Our target is an HPt domain-containing protein from Shewanella.

Its sequence, as modelled: MDTKSIINNELTLALSTFFEQYSQEQQLRLRSTLIAELQRLRLELEKCESNDCFKALTHQFVGIARYLQLKNTVPMANSCDQEQLKHQLSDLLNAVMDYVNER

Our starting antibody Fv, numbered sequentially along each chain: VH: QVQLVQSGAEVKKPGSSVKVSCKASGGDFLSYDIHWVRQAPGQGLEWMGIIINLLGIPYYNQRFKGRVTITADESTSTAYMELSSLRSEDTAVYYCARSYLFIPGGGPLDVWGQGTLVTVSS VL: DIVMTQTPLSLSVTPGQPASISCRSSQSLVNSFGELLLHWYLQKPGQSPQLLIYEASRRASGVPDRFSGSGSGTDFTLKISRVEAEDVGVYYCMQTLQRPYTFGQGTKLEIK

Modelled complex:
Amino acid sequence: MDTKSIINNELTLALSTFFEQYSQEQQLRLRSTLIAELQRLRLELEKCESNDCFKALTHQFVGIARYLQLKNTVPMANSCDQEQLKHQLSDLLNAVMDYVNER
Amino acid sequence: QVQLVQSGAEVKKPGSSVKVSCKASGGDFLSYDIHWVRQAPGQGLEWMGIIINLLGIPYYNQRFKGRVTITADESTSTAYMELSSLRSEDTAVYYCARSYLFIPGGGPLDVWGQGTLVTVSS
Amino acid sequence: DIVMTQTPLSLSVTPGQPASISCRSSQSLVNSFGELLLHWYLQKPGQSPQLLIYEASRRASGVPDRFSGSGSGTDFTLKISRVEAEDVGVYYCMQTLQRPYTFGQGTKLEIK
């Protein structure tokens, strides 16, 4: 089992656990807001040209990961270079976009 | 540019109520929470409460004993604070300020409104 | 309620000299992730407060690097390496570990 499959399985389980504590209406609002914020971070990361900028964006992404209780994502994000962080952002964004609140 | 713009100064009589508005622009309203902080003349800052915009859930400083009501209207990106049963010691500048939702525990107040002077006098 | 105590309450500094402001909390401000939920604000005369330092040591966007924060548990320090005229105002610490969130009393910084 490769590292990407392990991460995707943990993201799916963590998102299900996180969203299940909220009502269906709240889940829709949370999902929409998470997508918007992850998209913003991804766009800002593409324009990021300084170490201070990169540190700030990493801190915001780690904050989202901690809020979602993503135990494996937090340590990986804190050790990422910029390209690795872009991949983690995309993975989480895709997982949130694919989440279905009827499960 | 992110801004919080508050309603104008008010003069009120003791026993009445005041409702201050705080309109957010330049950001995603639901990704931030709105706090209310007051400052009496020549005094420090006092936290009054917060509204979790995404969930519509307020939390209050118990020091105000149920006199404070904080609400938010997503459709207008506006938060409100209502203080009832006004007393002369409620004369203060009332600030709204925001913190990012996705910070476990509580985040800093990174953007502040310009403040609203409320004067309570006979 | 977590009590926040600032010292000194007033500080006069010659331009170009360092300044240091202390903030002590009545209990630890470390959250379950090891983060220090202590923030510093500056309120310049006639203005709203503005964020300087968050999570004890992180500079907010646009804040000059002459401002720094440090601390652990219950004891926190804001330092200005070289005070400038624009630094005049009242400095507040604030905890966001536990509601109600609370501020220190403020430290007024003036230029000699």
């Amino acid at each position: 089992m490769d590292t990407k499959s392990i991460i995707n399985n943990e993201l799916t389980l963590a998102l299900s656990t996180f969203f299940e504590q909220y009502s269906q209406e709240q889940q829709l609002r949370l999902r929409s807001t998470l997508i918007a914020e992850l998209q913003r971070l991804r766009l800002e990361l593409e324009k990021c040209e300084s170490n201070d900028c990169f540190k700030a964006l990493t801190h915001q992404f780690v904050g989202i990961a901690r809020y979602l209780q993503l135990k494996n994502t937090v340590p990986m994000a804190n050790s990422c270079d910029q390209e690795q962080l872009k991949h983690q952002l995309s993975d989480l964004l895709n997982a949130v976009m694919d989440y279905v609140n009827e499960r | 540019q992110v801004q919080l713009v508050q309603s104008g100064a008010e003069v009120k009589k003791p026993g009445s109520s005041v409702k201050v508005s705080c309109k957010a622009s330049g950001g995603d309203f639901l990704s931030y929470d709105i706090h209310w902080v007051r400052q009496a003349p020549g005094q420090g800052l006092e936290w009054m409460g917060i509204i979790i915009n995404l969930l519509g859930i307020p939390y209050y400083n118990q020091r105000f004993k149920g006199r404070v009501t904080i609400t938010a209207d997503e459709s207008t990106s506006t938060a409100y604070m209502e203080l009832s049963s006004l007393r002369s010691e409620d004369t203060a500048v009332y600030y709204c300020a925001r913190s990012y939702l996705f910070i476990p525990g509580g985040g800093p107040l990174d953007v502040w409104g310009q403040g609203t002077l409320v004067t309570v006098s006979s | 309620d977590i009590v926040m105590t600032q010292t000194p309450l007033s500080l006069s500094v010659t331009p170009g000299q360092p300044a240091s402001i202390s903030c002590r909390s009545s209990q630890s401000l470390v959250n379950s992730f090891g983060e220090l939920l202590l923030h510093w604000y500056l309120q310049k005369p006639g203005q709203s407060p503005q964020l300087l330092i968050y999570e004890a040591s992180r500079r907010a966007s646009g804040v000059p690097d002459r401002f720094s924060g440090s601390g652990s548990g219950t004891d926190f320090t804001l330092k200005i390496s070289r005070v400038e005229a624009e630094d005049v105002g009242v400095y507040y610490c604030m905890q966001t570990l536990q509601r109600p969130y609370t501020f220190g009393q403020g430290t007024k910084l003036e230029i000699k």

Every structure and binding effect you will meet here is a computed prediction rather than a measurement.

We begin with L:E35R, which gives a large predicted loss. (H: and L: mark the antibody's heavy and light chains; target residues have no prefix.) L:E35, in CDR-L1, rests against R66 and forms a salt bridge with it. With arginine there, the antibody has no reliable placement on the target, probably because an attractive pair has become two positive charges.

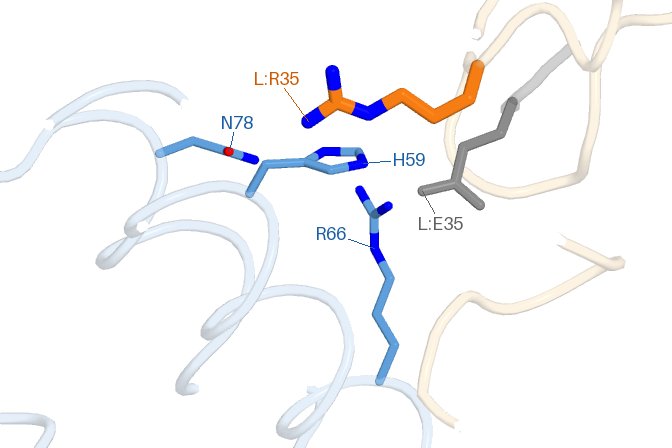
L:E35R near H59, R66 and N78, with the old side chain in gray, the new one in orange and target residues in blue. Dashes in these pictures mark polar contacts in a single prediction; the description keeps to bonds found in a majority of the models.

Our second step, H:L101P/H:P104Y, underperforms in silico. Both positions are in CDR-H3, where H:L101 grazes Y67 and H:P104 leans on R66. Proline restricts the backbone, so adding one and removing another may reshape the loop, but the modelled complex is too uncertain to tell us.

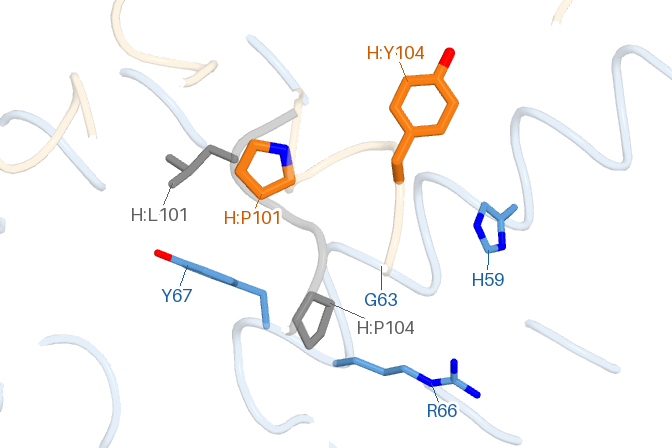
H:L101P/H:P104Y overlaid on the earlier pose, with H59, G63, R66 and Y67.

Next comes H:Y100G/L:F33N, and predicted binding is much weaker. H:Y100, in CDR-H3, lies against E37 and hydrogen bonds to it, while L:F33, in CDR-L1, contacts R66. The variant has no convincing binding mode. Two aromatic rings disappear together, so we cannot divide the cost between them.

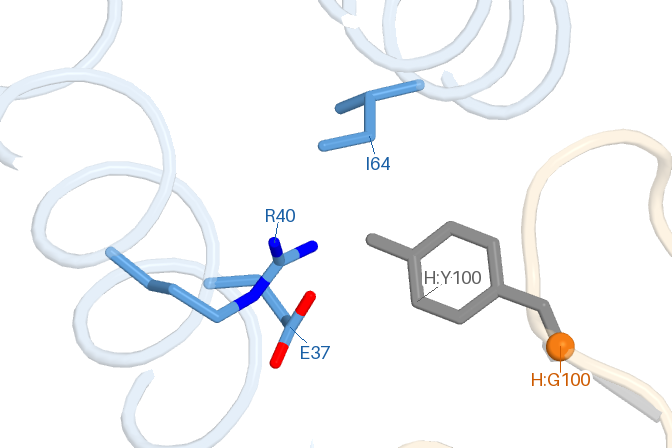
H:Y100G placed on the earlier pose, beside E37, R40 and I64.

H:F102N/L:R58H is predicted to be strongly deleterious. H:F102 reaches from CDR-H3 into a helical patch made of T33, L34, E37, I64 and Y67. L:R58, in CDR-L2, sits against H59 and hydrogen bonds to it. The new contacts are uncertain, but a small polar asparagine seems a poor match for that largely nonpolar patch, and histidine lacks arginine's reach.

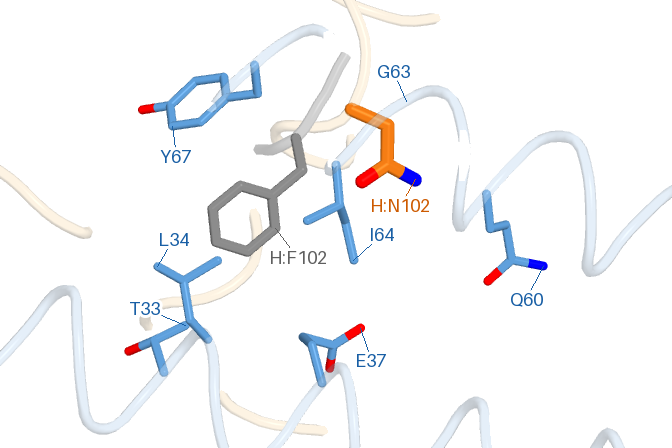
H:F102N superimposed on the earlier pose, among T33, L34, E37, I64 and Y67.

With H:S31N/H:Y100F, predicted binding is essentially unchanged, and we keep the starting design. H:S31, in CDR-H1, and H:Y100 both give up hydrogen bonds to E37; the asparagine only brushes T33, and the phenylalanine only brushes E37. Meanwhile, L:F33 picks up V74, and H:D28 no longer holds its negative charge near E37. Those shifts may compensate, or the ring at H:100 may matter more than its hydroxyl.

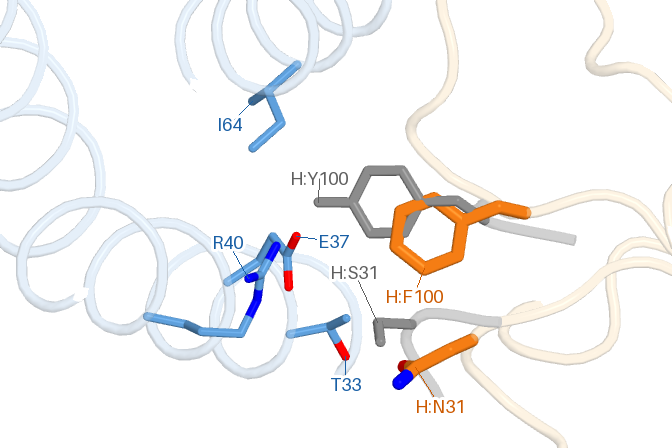
H:S31N/H:Y100F with T33, E37, R40 and I64.

Now take H:F102V/L:Y54R, which is predicted to destabilize the complex severely. In the current lead, H:F102 spans the patch around L34 and Y67, whereas the framework residue L:Y54 hardly reaches H59. We get no dependable structure for the variant. Valine may be too short despite being hydrophobic, though the new light-chain charge could also contribute.

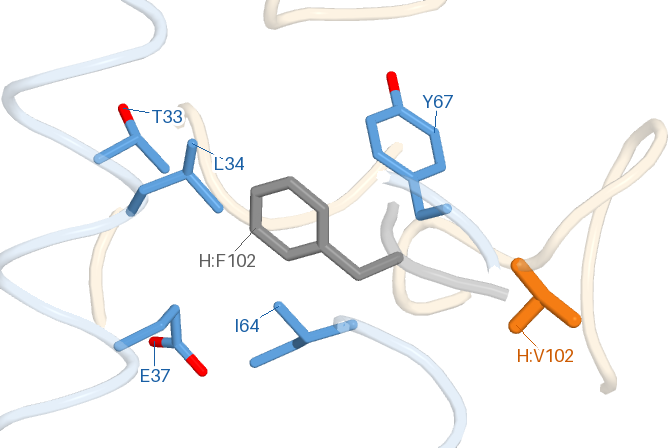
H:F102V on the earlier pose, surrounded by T33, L34, E37, I64 and Y67.

The next step, H:N53P, brings a predicted gain and becomes the current lead. This CDR-H2 asparagine makes only glancing contact with R29; with proline in its place, a backbone hydrogen bond to R29 appears. Proline's side chain cannot make such a bond, so it plausibly helps by holding the main chain in a suitable shape.

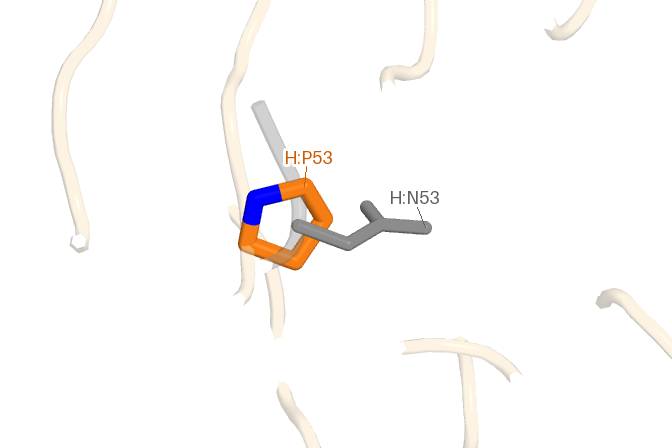
H:N53P, with no target residue near enough to be drawn.

On that background, H:Y100E/L:R58K underperforms badly in silico. We replace the tyrosine that bonds to E37 and the arginine that bonds to H59, and the antibody's position becomes uncertain. Glutamate would put a negative charge beside E37, a likely source of repulsion. Lysine keeps arginine's charge but may not reproduce its hydrogen-bonding geometry.

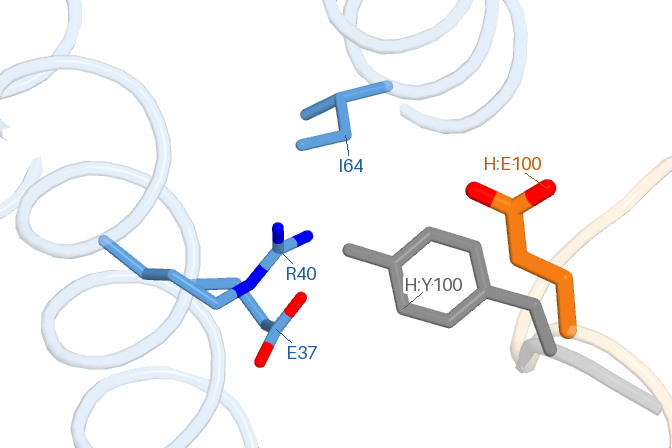
H:Y100E overlaid on the earlier pose, near E37, R40 and I64.

H:D28E is predicted to be neutral, and we leave it behind. The CDR-H1 aspartate sits close to the like-charged E37, while the glutamate makes only marginal contact. Elsewhere, H:L101 loses its packing against Y67, and H:F102 against I64. The residue is still acidic, so this step tells us little about removing the charge.

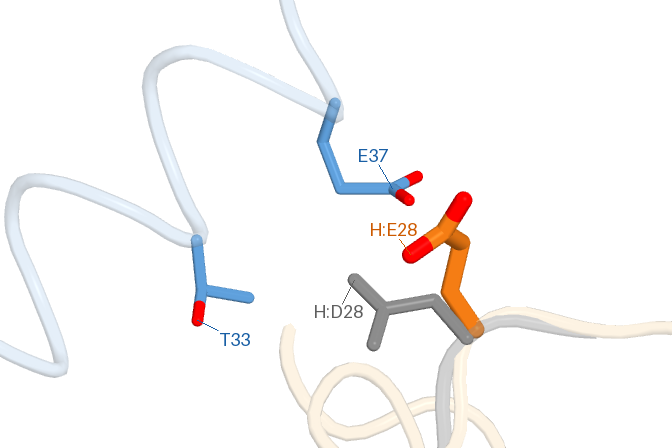
H:D28E alongside T33 and E37.

For H:F102Y/H:I103Y, predicted binding is weaker. H:Y102 keeps L34, E37, I64 and Y67 but loses T33. Its CDR-H3 neighbour H:I103 has no consistent contact, and tyrosine there merely skims R66 and Y67. Although L:F33 gains V74, H:S31 stops packing against E37 and the H:P53 bond to R29 disappears. The extra bulk may shift how the antibody sits.

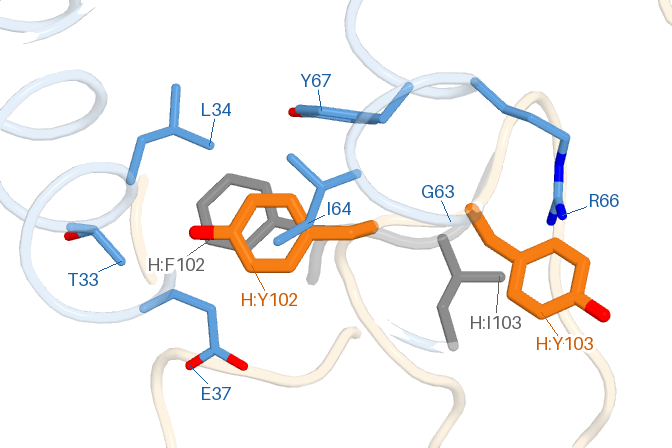
H:F102Y/H:I103Y with T33, L34, E37, I64, R66 and Y67.

Back on the light chain, L:F33D makes no appreciable difference in silico and is not kept. Aspartate lies against R66, as phenylalanine does. An aromatic ring is apparently optional here, perhaps because an acid beside arginine makes up for the lost surface.

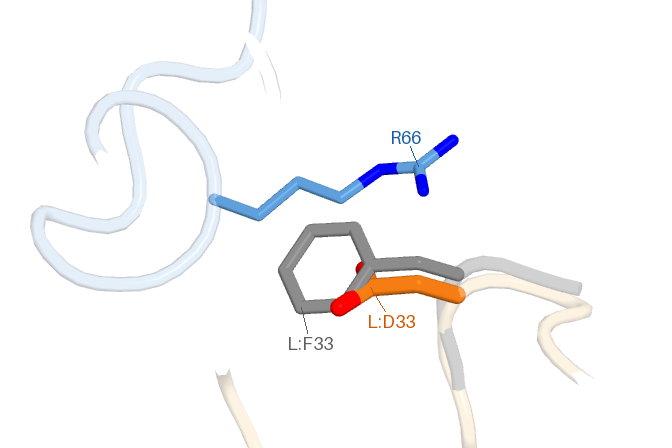
L:F33D next to R66.

H:L101A/H:I103T produces a large predicted gain, and both edits enter the current lead. Leucine's packing against Y67 dwindles to a light touch from alanine, threonine just reaches G63 and Y67, and H:F102 loses I64. These contacts do not explain the gain. Smaller side chains might let CDR-H3 settle with less strain, but we cannot credit either edit alone.

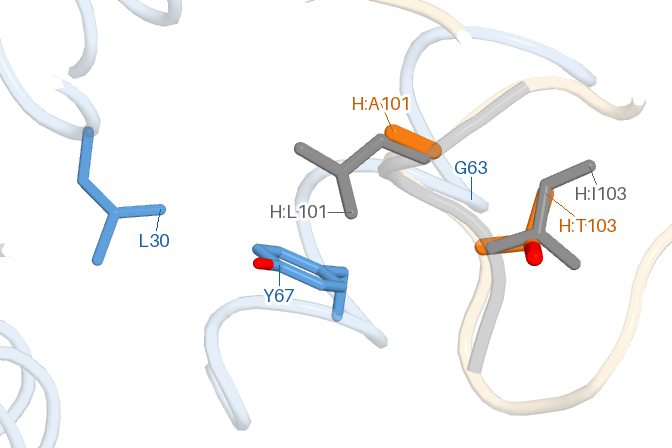
H:L101A/H:I103T near L30, G63 and Y67.

We follow with H:A101W, which is predicted to be highly deleterious. Tryptophan packs against Y67, which alanine scarcely reaches, and L:F33 gains Q69 and V74. However, L:R58 loses its hydrogen bond to H59, and H:S31 its packing against E37. A large ring here seems to displace other parts of the interface, so added local contact can be misleading.

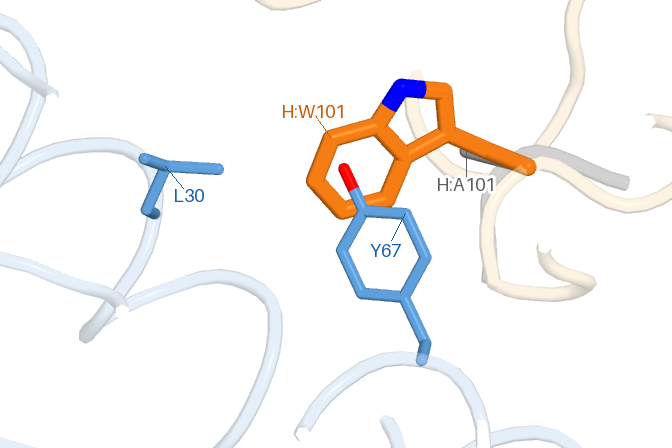
H:A101W with L30 and Y67.

In CDR-L2, L:E55K/L:R58L leads to much weaker predicted binding. Both original residues hydrogen bond to H59, and the variant cannot be placed with any confidence. One edit reverses a charge and the other removes a polar group, so together they probably dismantle the arrangement around that histidine.

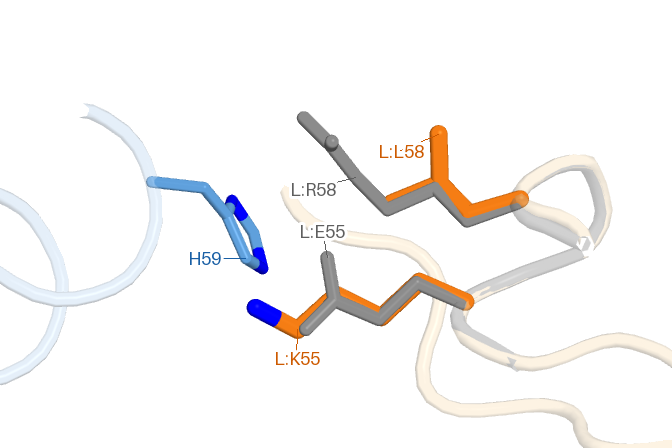
L:E55K/L:R58L set onto the earlier pose, beside H59.

Turning to CDR-H2, H:L54Q/H:L55A is predicted to destabilize the complex greatly. H:L54 covers R29, L30 and T33, while H:L55 covers Y22, Q26 and L30 and has a backbone hydrogen bond to Q26. Glutamine preserves only its position's backbone bond to R29, and alanine just grazes R29. Farther away, H:F102 regains I64 and H:S31 stops packing against E37. The likeliest cost is the hydrophobic surface the leucines bury.

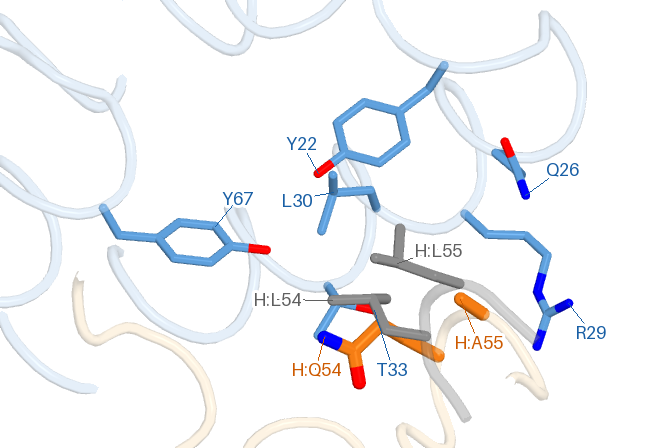
H:L54Q/H:L55A facing Y22, Q26, R29, L30 and T33.

H:D28I/H:S31L comes out level with the current lead in silico and is not carried forward. Isoleucine removes the negative charge near E37 without finding a lasting contact of its own. Leucine gives up serine's hydrogen bond to E37 and rests against T33 and E37. A benefit and a cost may cancel, or both edits may matter little.

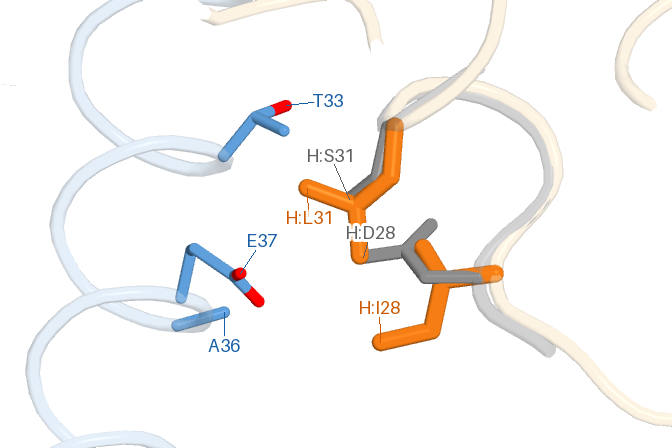
H:D28I/H:S31L with T33, A36 and E37.

H:D28I/H:P58T outperforms the current lead in silico and replaces it. This time, with H:S31 in place, isoleucine trades the like-charge pairing for packing against A36 and E37. H:L30 also gains contact with R29, and H:Y100 with Q60. Position H:58, in CDR-H2, makes no persistent contact as either residue. Isoleucine offers the more direct explanation, but threonine could act through loop shape.

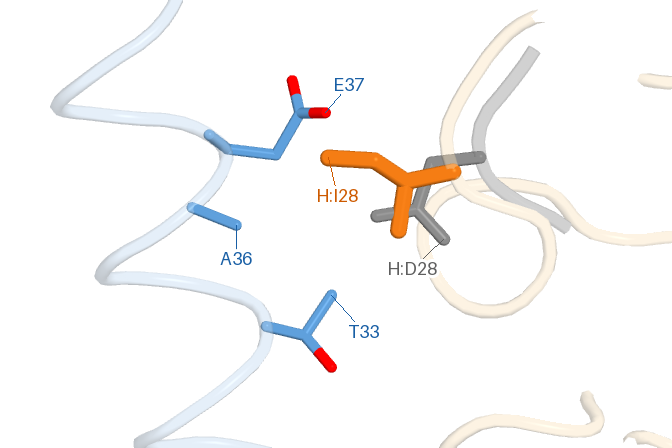
H:D28I beside T33, A36 and E37.

With H:S31Y/H:P53D we see a large predicted loss. Tyrosine spreads over T33, A36 and E37, exchanging serine's hydrogen bond for bonds to the backbone of A36 and E37. Aspartate keeps the backbone bond to R29 and adds a salt bridge, and L:E35 gains packing against R66. Yet H:I28 loses A36, H:L30 loses R29, and H:Y100 loses Q60. The contacts alone hardly account for so large a drop; tyrosine's bulk or the loss of proline's rigidity may be responsible.

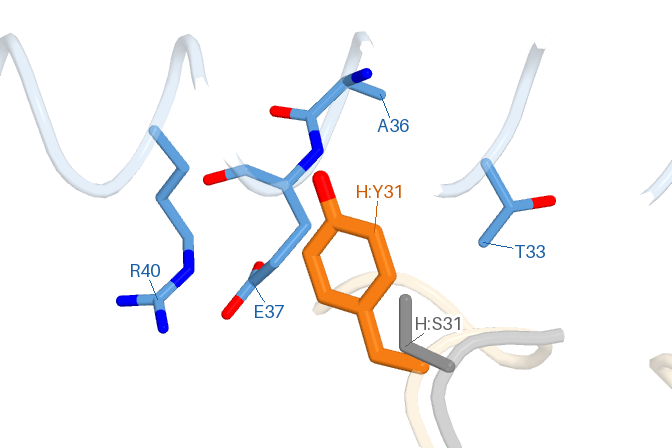
H:S31Y among T33, A36, E37 and R40.

Our best design therefore carries H:D28I/H:N53P/H:P58T/H:L101A/H:I103T. Its interface is modelled with confidence, and its predicted binding is much stronger than that of the starting antibody.

Here is its sequence: VH: QVQLVQSGAEVKKPGSSVKVSCKASGGIFLSYDIHWVRQAPGQGLEWMGIIIPLLGITYYNQRFKGRVTITADESTSTAYMELSSLRSEDTAVYYCARSYAFTPGGGPLDVWGQGTLVTVSS VL: DIVMTQTPLSLSVTPGQPASISCRSSQSLVNSFGELLLHWYLQKPGQSPQLLIYEASRRASGVPDRFSGSGSGTDFTLKISRVEAEDVGVYYCMQTLQRPYTFGQGTKLEIK

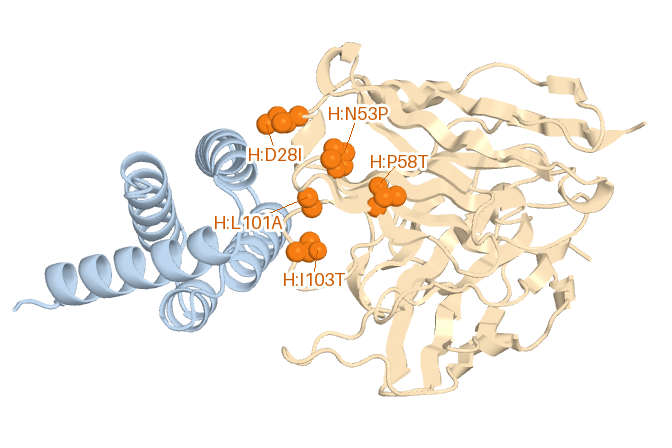
The whole final complex, with the target in pale blue, the antibody in pale orange and side chains that differ from the start as orange spheres.

So what does this target want from a binder? The predictions favor hydrophobic packing against its helices: phenylalanine at H:102 against T33, L34, E37 and Y67, and leucines at H:54 and H:55 over Y22, R29, L30 and T33. Around E37, they favor an aromatic ring at H:100 and serine at H:31, although asparagine and leucine at H:31 are tolerated in the pairs tried. Isoleucine at H:28 is favored in combination with threonine at H:58.

The preferred polar partners are L:E35 for R66, and L:E55 with L:R58 for H59, while L:33 accepts either phenylalanine or aspartate. Loop shape appears to count too: the predictions favor proline at H:53, with its backbone bond to R29, and the compact pair H:A101 and H:T103, with H:P104 retained against G63 and R66.

They argue against a positive charge facing R66 and against tryptophan at H:101. From paired edits, and so less certainly, they also discourage an acid at H:100, shrinking the hydrophobic anchors, stripping H59 of its partners, and adding tyrosines at H:31 or from H:102 to H:104. Above all, they favor side chains that fit without disturbing the contacts around them.